Mutating a minibinder against a citrate lyase holo-[acyl-carrier protein] synthase

The target is citrate lyase holo-[acyl-carrier protein] synthase from Xanthomonas oryzae.

Target sequence: MRSGELSPAQKVCEFRDQIADARASLLAGSRMTVLQLGVNVPGFPKDRAAASRAFAAGLKAVQGMALPVRPARQFVGDSGLAALFVCDAPPVDVKRAAVGLEEASLVGRTWDIDVYGPDGRTVARADLRIGPRECFVCNGVAKRCAATRAHDLATVAARFDALAMSEPAS

Starting binder: NEIEELAEEFLDDISEFALENAEDPVGLKEKIIDRIDELEKENPKLGEAAKLFKRYLEREPDDDIGDFSIYELFKDEILKELQ

Every structure here is computed rather than measured, and so is every verdict on whether a mutation helps binding, harms it or leaves it alone.

We begin with binder mutations E8Q, R55M and E60Y, and predicted affinity decreases sharply. E8 in helix 1 forms a salt bridge with the target's R149, R55 in helix 3 with its E14 and D17, and E60 in a loop with its R16. The mutant has no reliable pose to inspect. Neutralizing all these charges probably costs too much attraction, though we cannot apportion the loss. The starting design remains the running best.

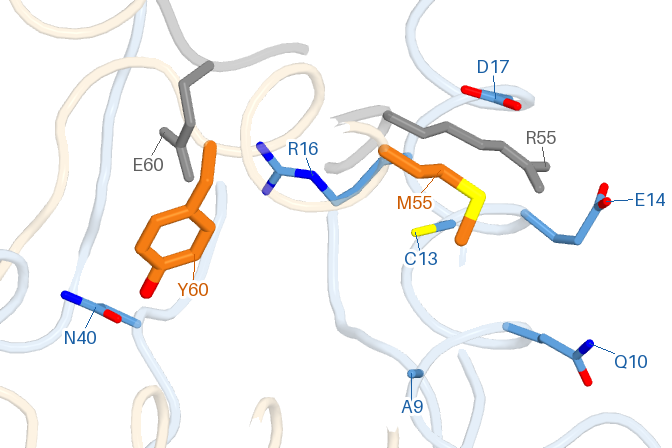
E60Y and R55M laid onto the starting pose near target residues E14, R16 and D17, with old side chains gray, new ones orange and the target's residues blue. Here and below, any dashes link polar atoms that lie close in one sampled model; the description keeps to bonds found in a majority of the models.

With L52T, in binder helix 3, the modelled interaction gets weaker. Leucine lies against the target's Q10 and C13, while threonine rests on its A9 instead. The shorter, more polar side chain seems to cover this patch less well, so leucine stays.

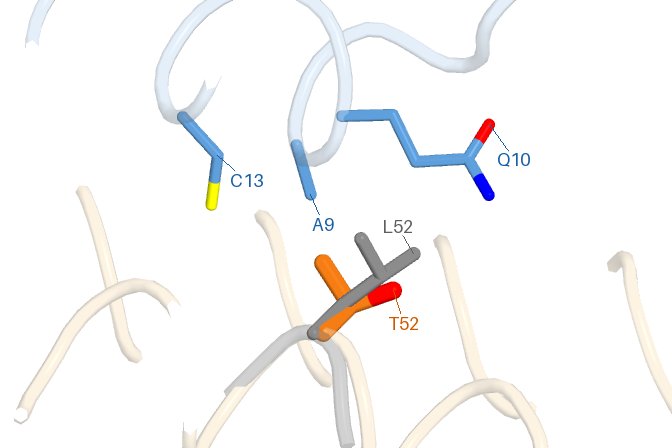
L52T with target residues A9, Q10 and C13.

D12N, in helix 1, leaves predicted affinity about the same. The salt bridge to the target's R149 becomes a hydrogen bond, and binder E23 picks up a salt bridge with target R144. A neutral polar partner apparently suffices here, but the running best keeps its aspartate.

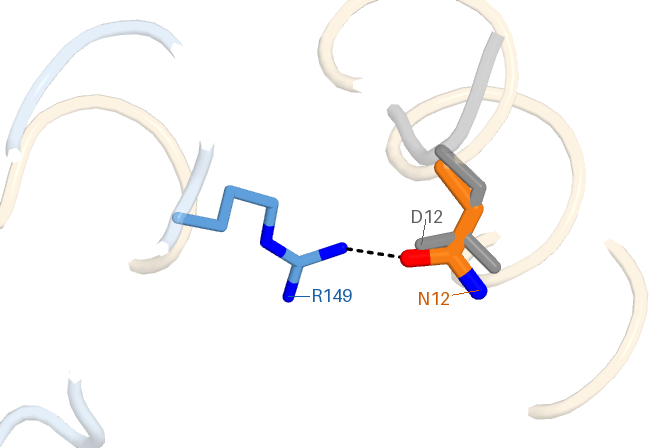
D12N with target residue R149.

The mutant combining L11Y, D63Q and D67R underperforms in silico. In helix 1, leucine only grazes the target's R149, whereas tyrosine leans on it and hydrogen bonds to the backbone of target A146. In the loop before helix 4, binder position 63 trades contact with target A124 for a backbone hydrogen bond to K143, and position 67 switches its salt bridge from target K46 to D112. Binder S15 and A18 lose their original contacts, so the tyrosine may be disturbing helix 1, but we cannot single it out. None is kept.

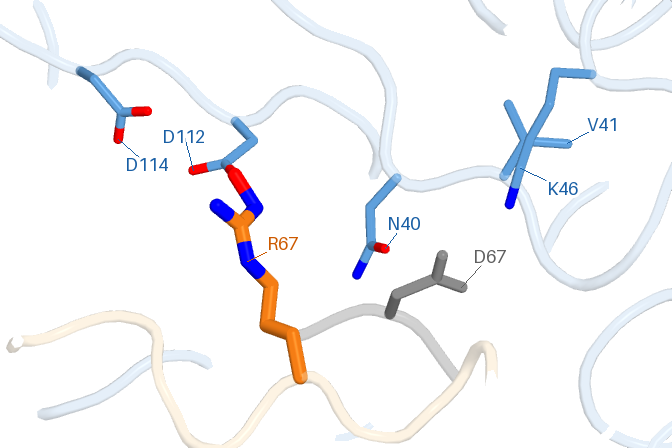
D67R with target residues K46, D112 and D114.

Now take L73M, in helix 4. Predicted affinity decreases. Leucine touches the target's P8, and methionine reaches A9 as well, while binder S15 slips off target R149. The contacts offer no clear explanation, though a flexible methionine may cost more to hold in place. We keep leucine.

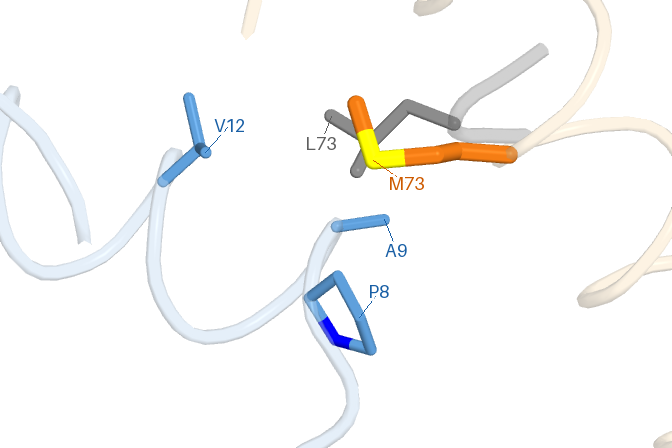
L73M with target residues P8, A9 and V12.

With L19K and R59Q together, the modelled interaction gets stronger. In helix 1, lysine lies against the target's T148 just as leucine did. In helix 3, arginine had a salt bridge with target D17, but also lay against the positive R16. Glutamine hydrogen bonds to D17 and to the backbone of target C13. It plausibly keeps a polar link while sparing R16 a like charge, although the two mutations share the credit. This becomes the running best.

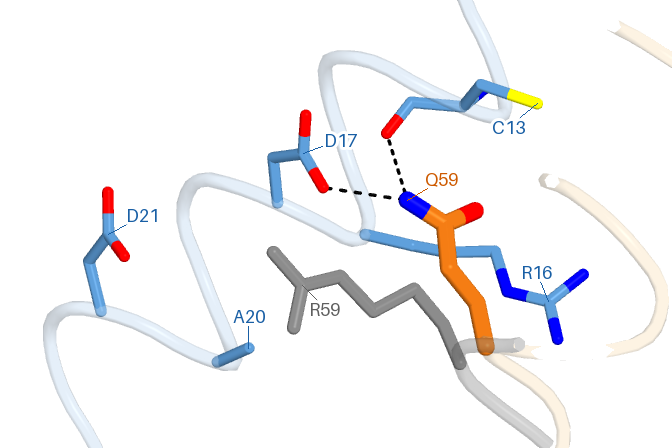
R59Q with target residues C13, R16 and D17.

Y56D, also in helix 3, makes predicted affinity decrease steeply. The tyrosine covers the target's V12, C13 and R16 and hydrogen bonds to R16. With aspartate, the binder cannot be placed with any confidence. An acid might seem a natural partner for arginine, but burying a short, charged group where the ring sat is probably costly. Tyrosine stays.

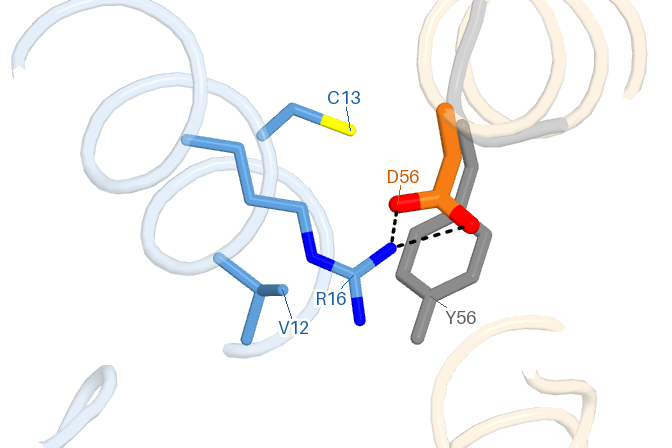
Y56D with target residues V12, C13 and R16.

I65S, in the loop before helix 4, outperforms the running best in silico. Isoleucine sits among the target's N40, R133, F136 and A142. Serine gives up F136 and A142 but hydrogen bonds to target N40 and D112, while preserving the backbone pairing with target K143. The site is partly polar, and a small hydroxyl seems to satisfy groups that a hydrocarbon can only cover. We carry serine forward.

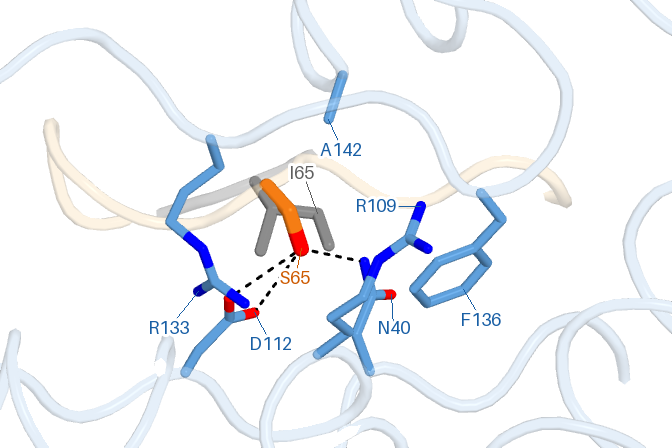
I65S with target residues N40, D112, R133 and F136.

For E77H, in helix 4, predicted affinity increases. Both side chains hydrogen bond to the target's S7, but histidine also settles against S7 and Q10. A ring that offers surface as well as a hydrogen bond likely suits this spot, even though binder L73 loses touch with target P8. Histidine joins the running best.

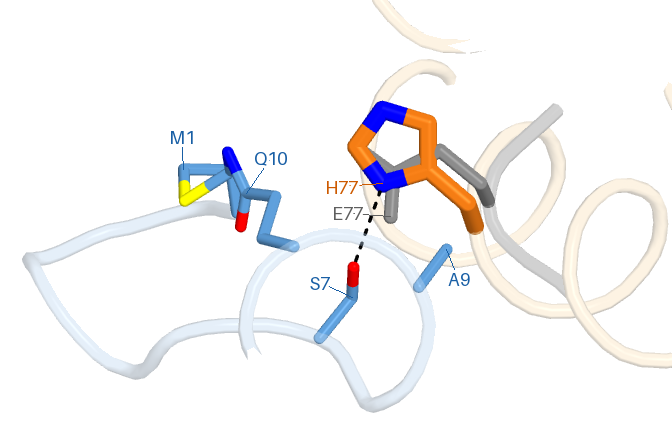
E77H with target residues S7, A9 and Q10.

R55Y, Y56Q and F74I together leave the modelled interaction essentially unchanged. Tyrosine at 55 replaces the salt bridge to target D17 with a hydrogen bond and lies across target C13. Glutamine at 56 only brushes the old tyrosine's partners, and isoleucine at 74, in helix 4, hardly reaches target A9, where phenylalanine rested. The new ring may compensate for those lost. Position 56 can evidently do without tyrosine in this company, but the running best stands.

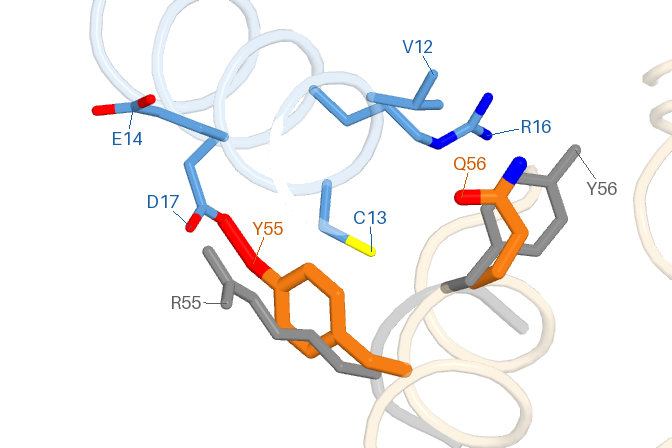
Y56Q and R55Y with target residues V12, C13, R16 and D17.

The E72D mutant performs on a par with the running best in silico. Either acid in helix 4 touches the target's L153, so the extra length of glutamate seems to matter little. It is retained.

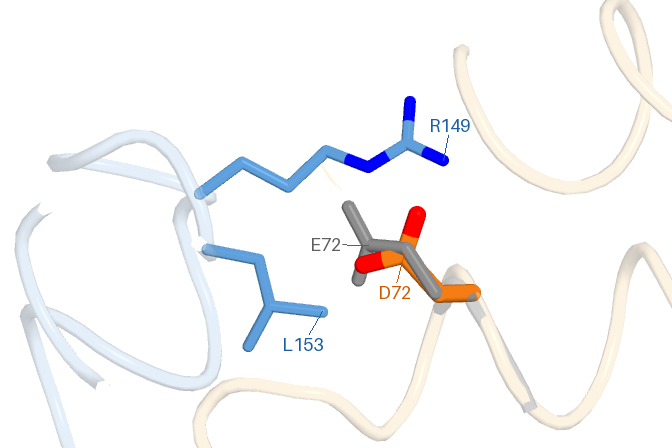
E72D with target residues R149 and L153.

Next come K19L, D64G and H77E, and the modelled interaction gets weaker. Position 19 still touches the target's T148. In the loop, glycine removes an acid from beside target D112 and D114, but also loses a backbone hydrogen bond to target K143. Glutamate at 77 keeps the bond to target S7 and loses the contact with Q10. Undoing the helpful histidine probably contributes, and glycine may loosen the loop. We keep none of them.

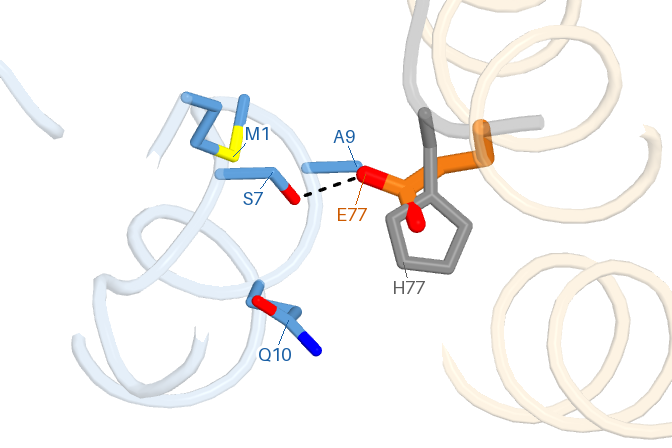
H77E with target residues S7, A9 and Q10.

Pairing E72Y with F74M in helix 4 decreases predicted affinity. Tyrosine keeps the contact with the target's L153, adds R149 and hydrogen bonds to the backbone of target H151. Methionine, however, finds no lasting partner, whereas phenylalanine sat on target A9. That loss may matter, but shrinking position 74 was tolerated in another combination, so the cause is uncertain. Both are dropped.

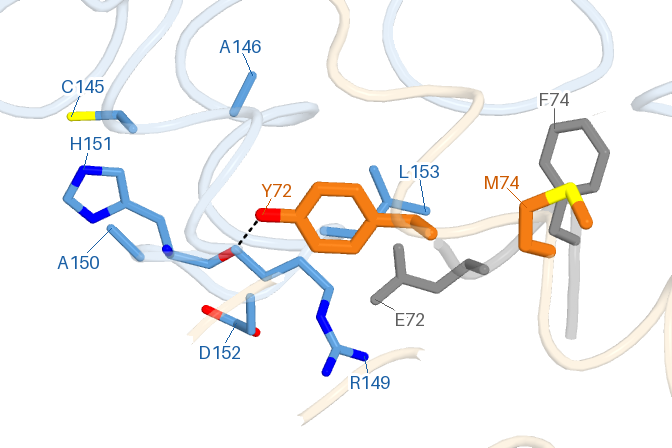
E72Y and F74M with target residues R149, H151 and L153.

A18S, G66P and S69D give a mutant that underperforms badly in silico. Serine in helix 1 nearly loses the target's A147 and T148, which alanine nestled against. Proline in the loop keeps glycine's backbone hydrogen bond to target N40 and adds contact with A142. Aspartate in helix 4 gains a salt bridge to target K46 but leaves P42. Meanwhile, binder P61 and S65 lose their backbone bonds to target K143. A rigid proline could be distorting the loop, though it is never tested alone. The running best is unchanged.

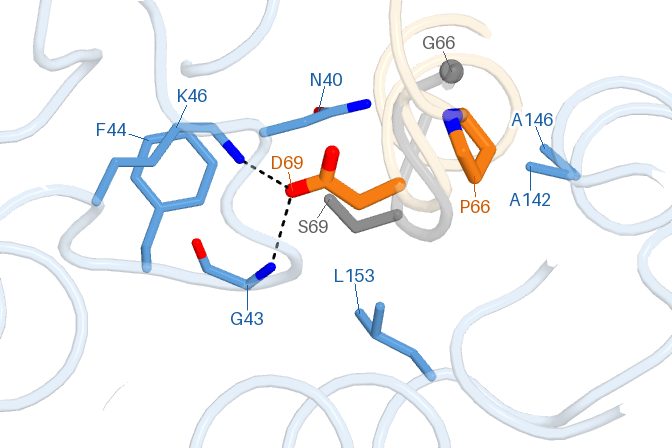
S69D and G66P with target residues N40, K46, A142 and L153.

With L11Y on its own, predicted affinity decreases. The tyrosine rests on the target's R149 and hydrogen bonds to it, where leucine scarcely made contact. Yet binder F68 loses target F136 and A142, and binder E72 loses target L153. The bulky ring may gain locally while unseating other parts of the interface, so leucine remains.

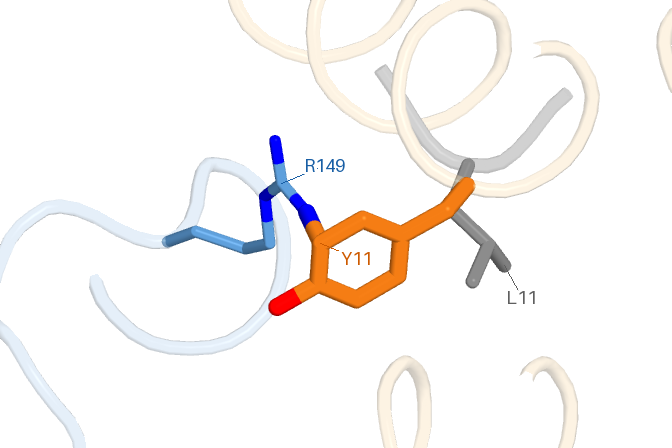
L11Y with target residue R149.

When P25I, D64S and S69E are combined, the modelled interaction gets stronger. In the loop after helix 1, proline just skims the target's R144, while isoleucine lies along both K143 and R144. Serine at 64 makes little contact, but removes the negative charge beside target D112 and D114. Glutamate at 69 gives up serine's hydrogen bond to the backbone of target G43 and forms a salt bridge with K46, as binder D67 turns from K46 to target R16. Better charge matching and added packing are both plausible causes, and all three mutations enter the running best.

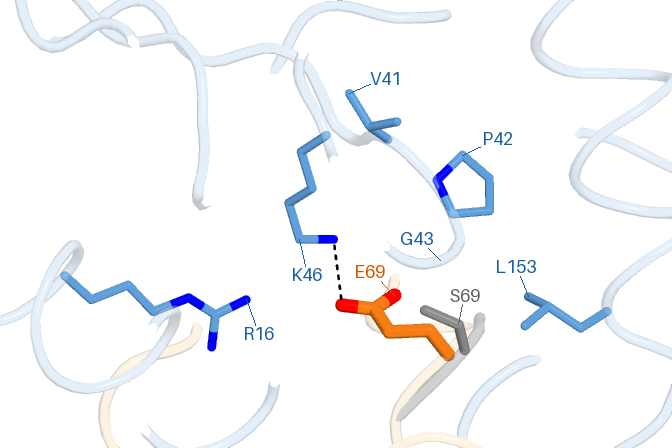
S69E with target residues G43, K46 and L153.

S15A, in helix 1, makes no appreciable difference to predicted affinity. Alanine touches the target's R149 as serine does, suggesting that the hydroxyl contributes little. Serine stays.

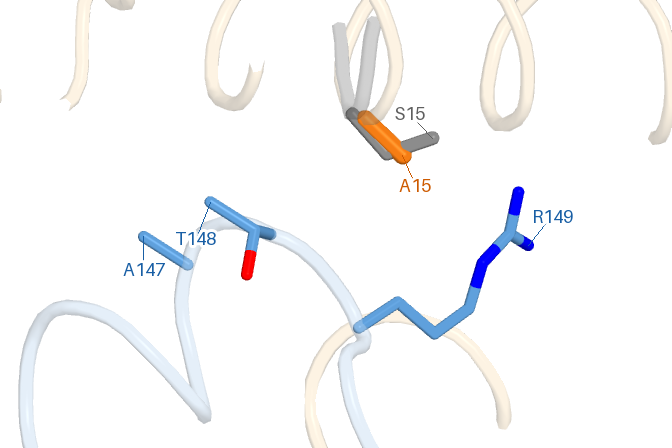
S15A with target residues A147, T148 and R149.

The best design overall therefore carries L19K, P25I, R59Q, D64S, I65S, S69E and E77H. It far outperforms the starting binder in silico, and its interface is predicted with confidence.

Final binder: NEIEELAEEFLDDISEFAKENAEDIVGLKEKIIDRIDELEKENPKLGEAAKLFKRYLEQEPDDSSGDFEIYELFKDHILKELQ

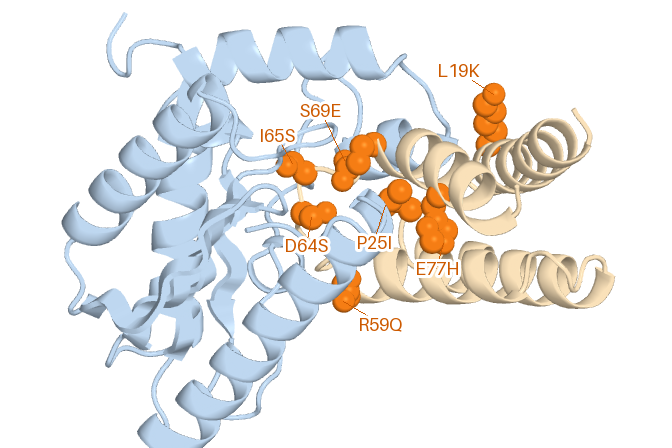
The whole final complex, with the target pale blue, the binder pale orange and side chains that differ from the start as orange spheres.

So what does this target want? Along its helix from P8 to D17, the predictions favor leucine at binder positions 52 and 73, histidine at 77, and an aromatic ring at 56, or perhaps at 55 instead. Binder Q59, introduced together with K19, gives target D17 a neutral polar partner. In the binder's loop, the predictions favor a small hydroxyl at 65 for target N40 and D112. Binder F68, never mutated, occupies the largely hydrophobic site around target F136, C145 and V156. As a group, the predictions also favor I25 against target K143 and R144, a neutral S64 near the target's aspartates, and E69 facing its K46. Binder positions 12, 15 and 72 tolerate conservative swaps.

The predictions disfavor aspartate at binder position 56, tyrosine at 11, threonine at 52 and methionine at 73. They also warn against neutralizing 8, 55 and 60 together, and against the combination that puts proline at 66. Here, a side chain that gains contacts can still lower predicted affinity, so each mutation has to be read against the whole interface.